The starting design is a nanobody of 124 residues, modelled with its CDR2 and CDR3 loops against a DUF1801 domain-containing protein from Bacilli. Every structure and binding effect described here is computed, not measured.

Target sequence: MENEEVIAFIDNLGADWQVQLAKQLREMVHRTIPSVEERIQYKKPHFLKNGHYAAVISPSKDAIAFMIMNASGD

Starting nanobody: QVQLQESGGGLVQAGGSLKLSCTASGLISSLLLLGWFRQIARKKREFVASIVLFIGFTNYLDSVKGRFIISRDDAKNTLYLQMNSLKPEDTAVYYCAAKKLTVTIRPGGGYDYWGQGTQVTVSS

In silico complex, binder last:
Amino acid sequence: MENEEVIAFIDNLGADWQVQLAKQLREMVHRTIPSVEERIQYKKPHFLKNGHYAAVISPSKDAIAFMIMNASGD
Amino acid sequence: QVQLQESGGGLVQAGGSLKLSCTASGLISSLLLLGWFRQIARKKREFVASIVLFIGFTNYLDSVKGRFIISRDDAKNTLYLQMNSLKPEDTAVYYCAAKKLTVTIRPGGGYDYWGQGTQVTVSS
Repeated sequence: MENEEVIAFIDNLGADWQVQLAKQLREMVHRTIPSVEERIQYKKPHFLKNGHYAAVISPSKDAIAFMIMNASGD
Repeated sequence: QVQLQESGGGLVQAGGSLKLSCTASGLISSLLLLGWFRQIARKKREFVASIVLFIGFTNYLDSVKGRFIISRDDAKNTLYLQMNSLKPEDTAVYYCAAKKLTVTIRPGGGYDYWGQGTQVTVSS
């Protein structure tokens, strides 16, 4: 599900490579977890399935951290 | 635990092309990010290109964008750098590098494994 606040956050990242990578990570989350919800929380994108945290995109100056919380046995 | 070996370097005329290879062996299923770096004489090693393995996202140094293409052959565990329209300023030792699986994607740094380098010399 789209959230304009998340889209705007990603579009305003400081480097073009960060914008493009965050978009691809967001697309992968939606592809992998059907009906995932997204919102800005703690100043970064969070993704939730049935109210539980499933993924977080955490940008910094020269990096993006990407954490999956409910993936097991990858 | 991961060994990287570069090949394909050499001498080429300006405007020419070279294709570098980097063969990975060992525990390669544990890798997140592969990259190419270069070291021009008396300068810091600089980022050239990277690829994030699980999604195929590529990133390039601005000065090589459009001329260099990073790619891989998963069946051969080989990373490539196609270098086109070469210029004398591309002369450097080129290194292959790899980052272990982690949550952090940092294209320009933090790589865990490095090859020994291959010399590329571009003459005018």

Numbering runs sequentially along each chain and follows no antibody scheme. The binder's CDR2 rests on a helical surface: Phe54 meets target Leu25 and Met28, Phe57 spans target Trp17, Gln20, Leu21 and Gln24, and Asn59 touches target Trp17.

CDR3 follows a target strand, with binder Val103 and Ile105 forming backbone hydrogen bonds to target Phe66 and Ile64, respectively. Further along the loop, Arg106 makes a salt bridge with target Asp62, and Pro107 leans on target Trp17. Each candidate is built from the current lead, initially this design, and compared with it.

Problem: Binder Val103 touches target Met67 as well as bonding to the backbone of Phe66. What follows from editing Val103 to Pro?

Solution: The candidate is predicted to bind worse, and it cannot be placed reliably on the target. Proline restricts the backbone, which may be costly in the context of this particular sequence, but there are no contacts to confirm that.

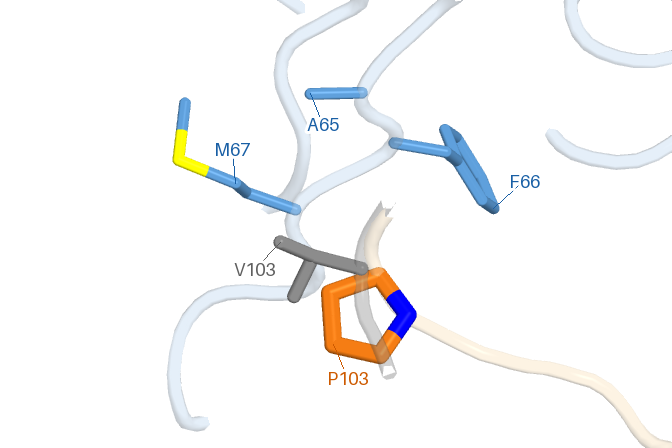
Val103 to Pro, with the old side chain in gray, the new one in orange, and target Ala65, Phe66 and Met67 in blue. Only one of the repeated predictions is pictured each time, with dashes for its possible hydrogen bonds; the text goes by what most predictions agree on, which may be fewer bonds.

Problem: Binder Phe54 lies against target Leu25 and Met28, and binder Ile105 against target Leu21. What if we edit both Phe54 to Trp and Ile105 to Trp?

Solution: Predicted affinity decreases, with no dependable bound structure. The larger rings may crowd the helical surface, though neither edit can be blamed individually.

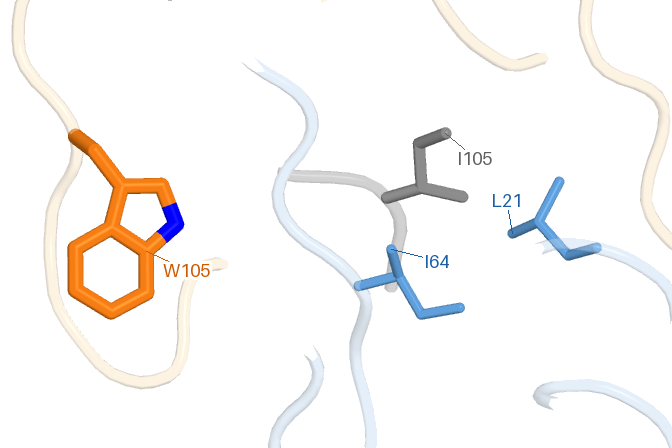
Ile105 to Trp near target Leu21 and Ile64, with the candidate laid onto the earlier design's pose.

Problem: Binder Ile105 links two target surfaces, touching Leu21 while bonding to the backbone of Ile64. How does Ile105 to Leu fare?

Solution: Predicted binding is reduced, and the binder's placement becomes uncertain. Leucine matches isoleucine in size and is also hydrophobic, so shape probably matters. Isoleucine branches next to the backbone, which tends to favor an extended strand.

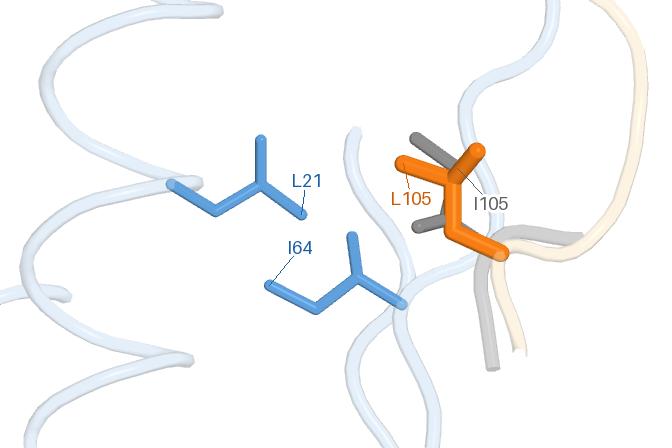
Ile105 to Leu beside target Leu21 and Ile64.

Problem: In CDR3, Thr104 only grazes target Ala63, Ile64 and Ala65, while Tyr111 has no lasting contact with the target. What comes of Thr104 to Ile together with Tyr111 to Phe?

Solution: This candidate is predicted to bind worse. No trustworthy pose emerges, and although each edit removes a hydroxyl group, the pair cannot tell us whether either loss matters.

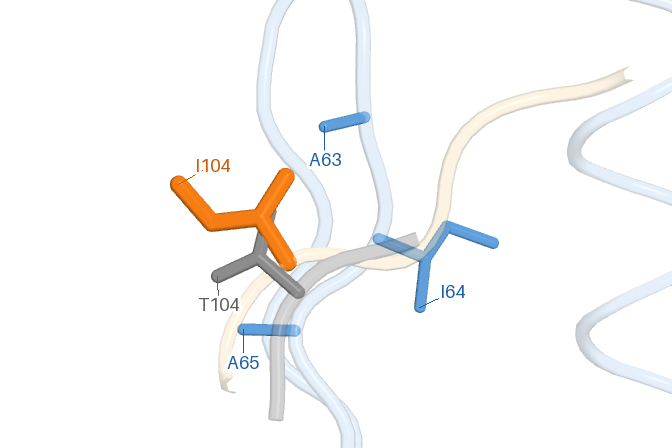
Thr104 to Ile alongside target Ala63, Ile64 and Ala65.

Problem: Binder Phe57 covers target Trp17, Gln20, Leu21 and Gln24, sharing Leu21 with binder Ile105. What happens with Phe57 to Trp plus Ile105 to Trp?

Solution: Predicted affinity decreases, and the complex is left unresolved. Extra bulk around target Leu21 is a plausible cause, but neither candidate carrying Trp105 tests it alone.

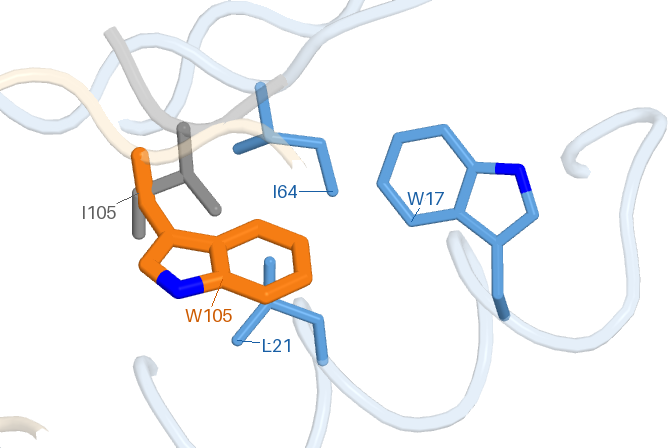
Ile105 to Trp with target Trp17, Leu21 and Ile64.

Problem: Return to binder Val103, which pairs with the backbone of target Phe66 and touches Met67. What does Val103 to Met do?

Solution: Predicted binding is greatly improved, and this candidate becomes the current lead. Met103 keeps both interactions, while the new contacts appear in CDR2: Phe54 reaches target Phe66, and Ile55 meets target Gln24 and Leu25. The flexible, unbranched methionine may let the two loops settle more closely onto the target.

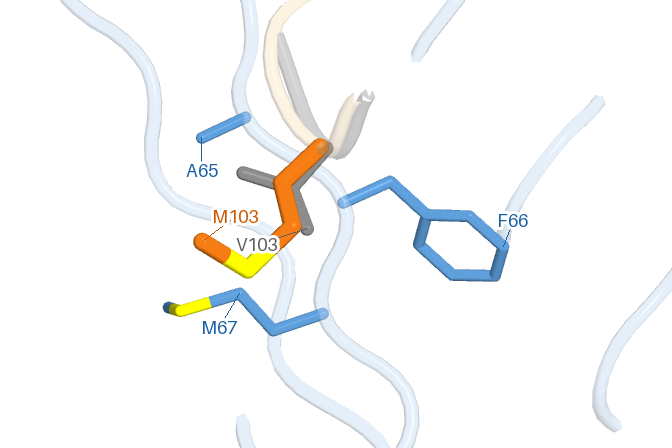
Val103 to Met next to target Ala65, Phe66 and Met67.

Problem: Binder Arg106 rests on target Asp62 and Ala63, forming a salt bridge with the aspartate. What is the effect of Arg106 to Tyr?

Solution: Predicted affinity decreases sharply, and no reliable pose remains. Tyrosine is neutral and cannot replace the salt bridge, so the charge pair likely helps anchor this end of the strand.

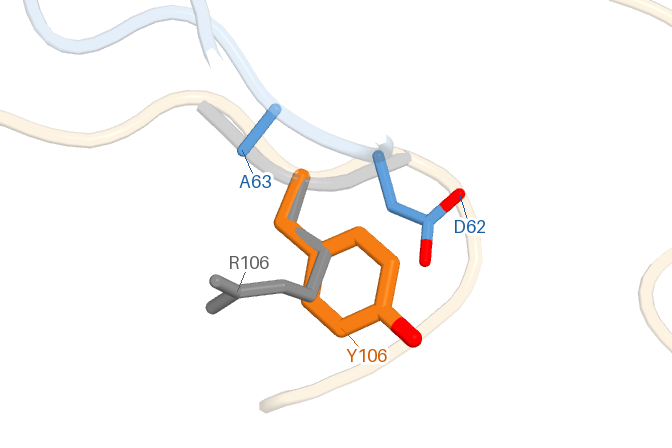
Arg106 to Tyr beside target Asp62 and Ala63.

Problem: In the current lead, binder Phe57 contacts target Trp17, Gln20 and Leu21. How does Phe57 to Met compare?

Solution: It is predicted to bind far worse, without a well-defined position on the target. Methionine is hydrophobic too, but its flexible chain may be a poor substitute for a broad, rigid ring lying across a helix.

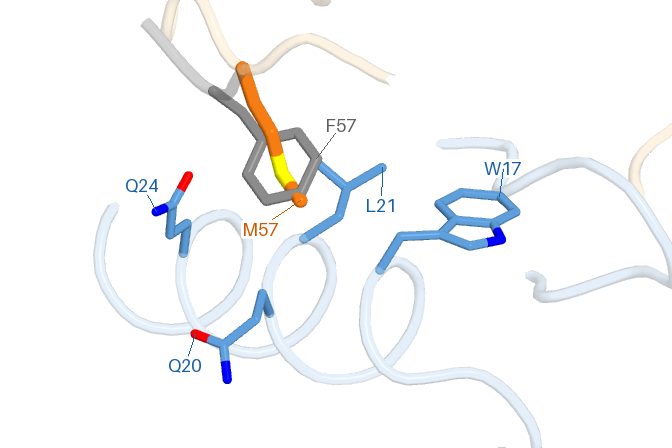
Phe57 to Met among target Trp17, Gln20, Leu21 and Gln24.

Problem: The ring of binder Pro107 sits against target Trp17. What should we expect from Pro107 to Ile?

Solution: Predicted binding is greatly reduced, and the pose shifts. Ile107 takes over the former role of binder Ile105, touching target Leu21 and bonding to the backbone of Ile64. Ile105 moves along to touch target Phe66 and claims the backbone bond previously made by binder Met103. In CDR2, Phe54 loses target Phe66 and Ile55 loses target Gln24. CDR3 has in effect slipped by two residues, which suggests that proline helps keep it in register.

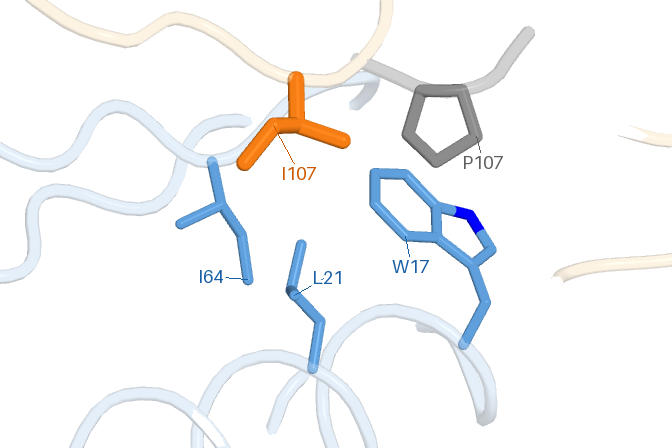
Pro107 to Ile with target Trp17, Leu21 and Ile64, the old binder laid onto the new pose.

Problem: Leu32, in the binder's CDR1, makes no consistent contact with the target. What happens on editing Leu32 to Gly?

Solution: Predicted affinity increases, so the current lead now carries Gly32 and Met103. Glycine makes no steady contact either, leaving the gain unexplained by the interface. Removing the side chain might give the neighboring loops room to settle.

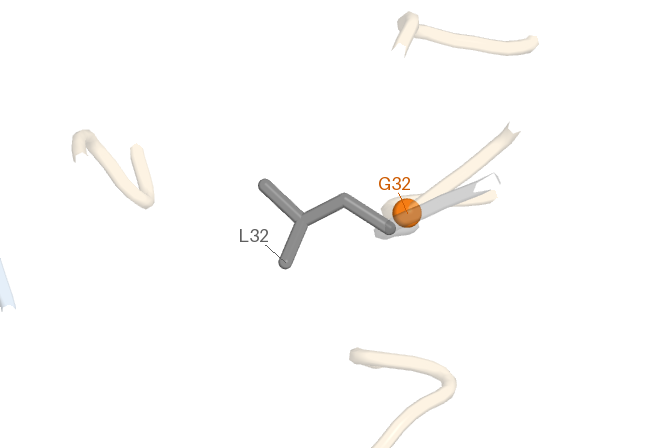
Leu32 to Gly, with no target residue close enough to be drawn.

Problem: Binder Asn59 touches target Trp17, and binder Met103 touches target Met67 while bonding to the backbone of Phe66. What results from Asn59 to Gly combined with Met103 to Pro?

Solution: The candidate is predicted to bind better, and both edits join Gly32 in the current lead. Gly59 gives up its contact with the target, whereas Pro103 retains both interactions. Proline has no amide hydrogen, so its bond to target Phe66 presumably uses its carbonyl oxygen.

Neither edit can take the credit alone. Since Pro103 reduces predicted binding in the starting design, its effect may depend on its surroundings, which now include Gly32 and Gly59.

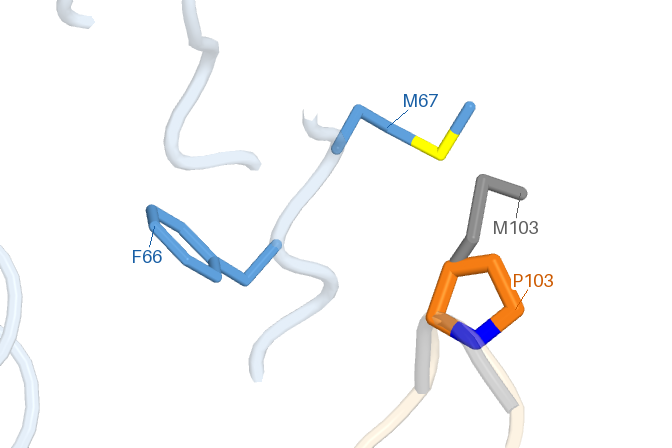
Met103 to Pro against target Phe66 and Met67.

Problem: Binder Tyr111 still has no regular partner on the target. What does Tyr111 to Phe do by itself?

Solution: Predicted binding is greatly reduced, and the pose is no longer dependable. Target contacts offer no explanation. The hydroxyl may support the shape of CDR3 through a hydrogen bond within the nanobody.

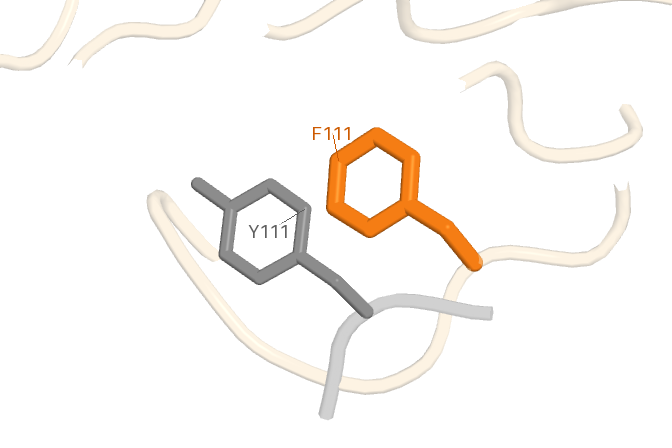
Tyr111 to Phe, with no target residue near enough to show.

Problem: Consider again binder Pro107, resting on target Trp17. How does Pro107 to Ala fare?

Solution: Predicted affinity decreases steeply, with no convincing placement of the binder. Both the small alanine and the larger isoleucine fall short here, which points to proline's ring and backbone constraint more than to size.

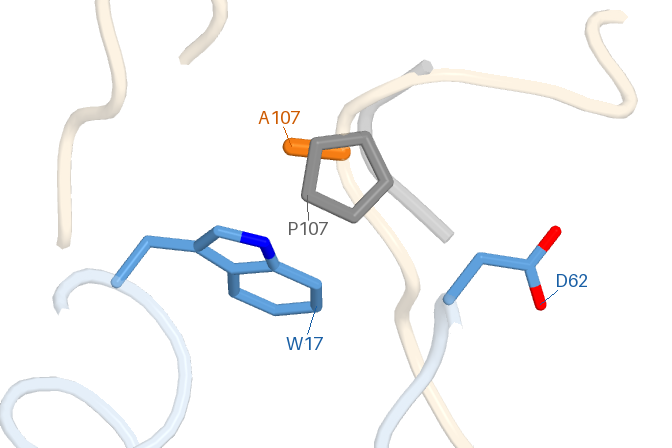
Pro107 to Ala near target Trp17 and Asp62, with the candidate laid onto the earlier design's pose.

Problem: Binder Leu53 is next to Phe54 in CDR2 but has no sustained target contact of its own. What follows from Leu53 to Ile?

Solution: Predicted binding is essentially unchanged, and the current lead keeps Leu53. Isoleucine does not engage the target either, and the position seems to tolerate both shapes.

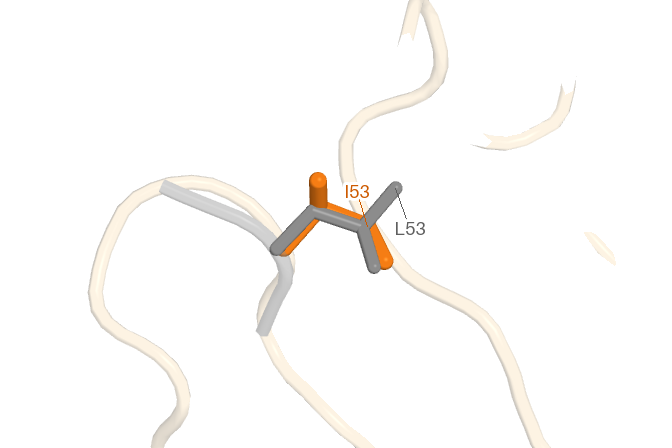
Leu53 to Ile, with no target residue within drawing range.

Problem: Binder Thr104 brushes lightly past target Ala63, Ile64 and Ala65. What happens with Thr104 to Glu?

Solution: Predicted affinity stays about the same, and the edit is not carried forward. Glu104 settles against target Ala63, but binder Arg106 loses both its packing and its salt bridge with target Asp62. The new negative charge may compete for the arginine, with gain and loss roughly cancelling. The result also suggests that the salt bridge alone does not explain the cost of Arg106 to Tyr.

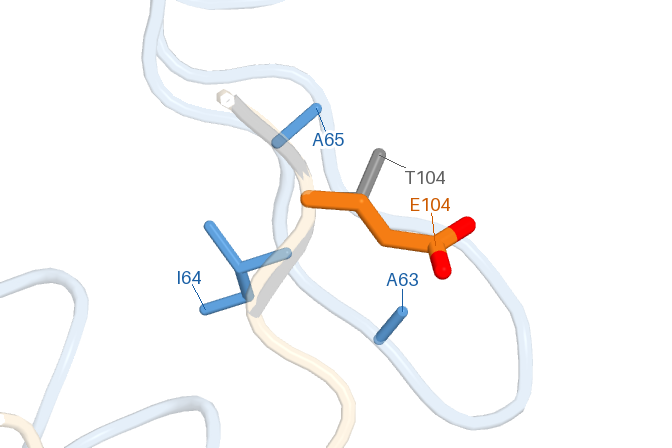
Thr104 to Glu alongside target Ala63, Ile64 and Ala65.

Problem: Binder Phe57 now lies across target Trp17, Gln20, Leu21 and Gln24. What is the effect of Phe57 to Val?

Solution: The candidate is predicted to bind worse. Val57 keeps target Gln20, Leu21 and Gln24 but misses Trp17, and binder Phe54 loses target Phe66. Taken with the methionine result, this suggests that the site needs both the reach and the flat face of the phenyl ring.

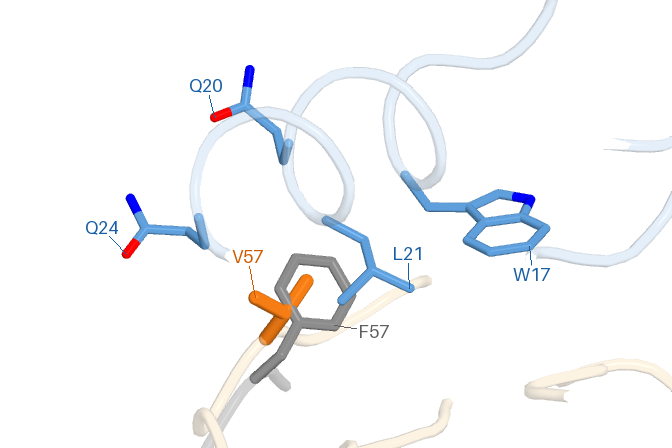
Phe57 to Val among target Trp17, Gln20, Leu21 and Gln24.

Problem: Binder Gly32 has no persistent contact with the target. With Gly59 and Pro103 in place, what does Gly32 to Leu do?

Solution: Predicted binding is greatly reduced, and the bound arrangement becomes uncertain, so Gly32 stays. Glycine is thus favored over leucine in both backgrounds, probably through an effect on the binder's own conformation that target contacts do not reveal.

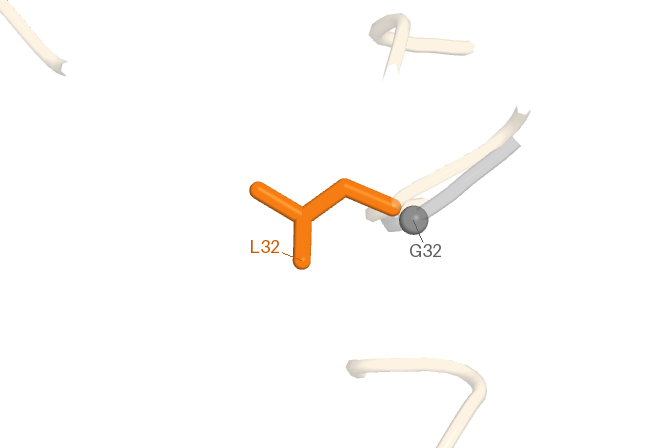
Gly32 to Leu, with the candidate laid onto the earlier design's pose and no target residue close enough to be drawn.

The best design overall differs from the start by Leu32 to Gly, Asn59 to Gly and Val103 to Pro, the last reached by way of methionine. It is predicted to bind far better than the starting nanobody, and its interface is modelled with confidence.

Final nanobody: QVQLQESGGGLVQAGGSLKLSCTASGLISSLGLLGWFRQIARKKREFVASIVLFIGFTGYLDSVKGRFIISRDDAKNTLYLQMNSLKPEDTAVYYCAAKKLTPTIRPGGGYDYWGQGTQVTVSS

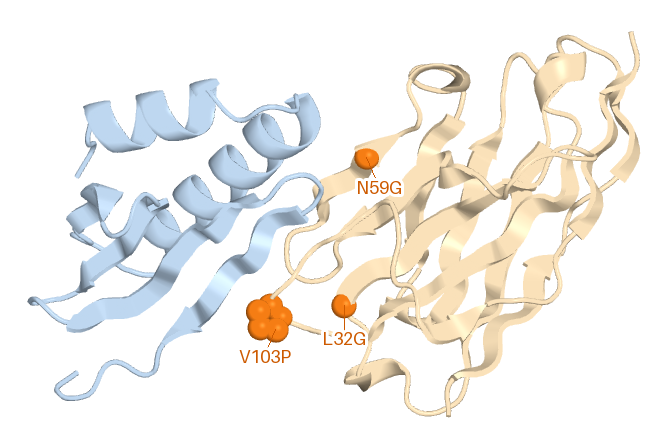
The whole final complex, with the target in pale blue, the binder in pale orange, and the side chains that differ from the start as orange spheres.

The predictions favor a binder that holds the target's helical surface and its strand together. On the helical side, they favor hydrophobic CDR2 residues: Phe54 against target Leu25, Met28 and the strand's Phe66, Ile55 against target Gln24, Leu25 and Met28, and the flat ring of Phe57 across target Trp17, Gln20, Leu21 and Gln24.

Along the strand, they favor backbone hydrogen bonds from binder positions 103 and 105 to target Phe66 and Ile64. Position 103 also touches target Met67 and can be methionine, or proline when Gly32 and Gly59 accompany it. The rest of this stretch does best with isoleucine at 105 against target Leu21, arginine at 106 beside target Asp62, and proline at 107 on target Trp17. Away from the interface, binder Gly32 and Tyr111 are preferred.

The edits to avoid, according to these predictions, are paired tryptophans at binder position 105 and either 54 or 57, leucine at 105, methionine or valine at 57, tyrosine at 106, and replacing Pro107. The same caution applies to restoring Leu32 or removing the hydroxyl of Tyr111, even though neither position steadily touches the target.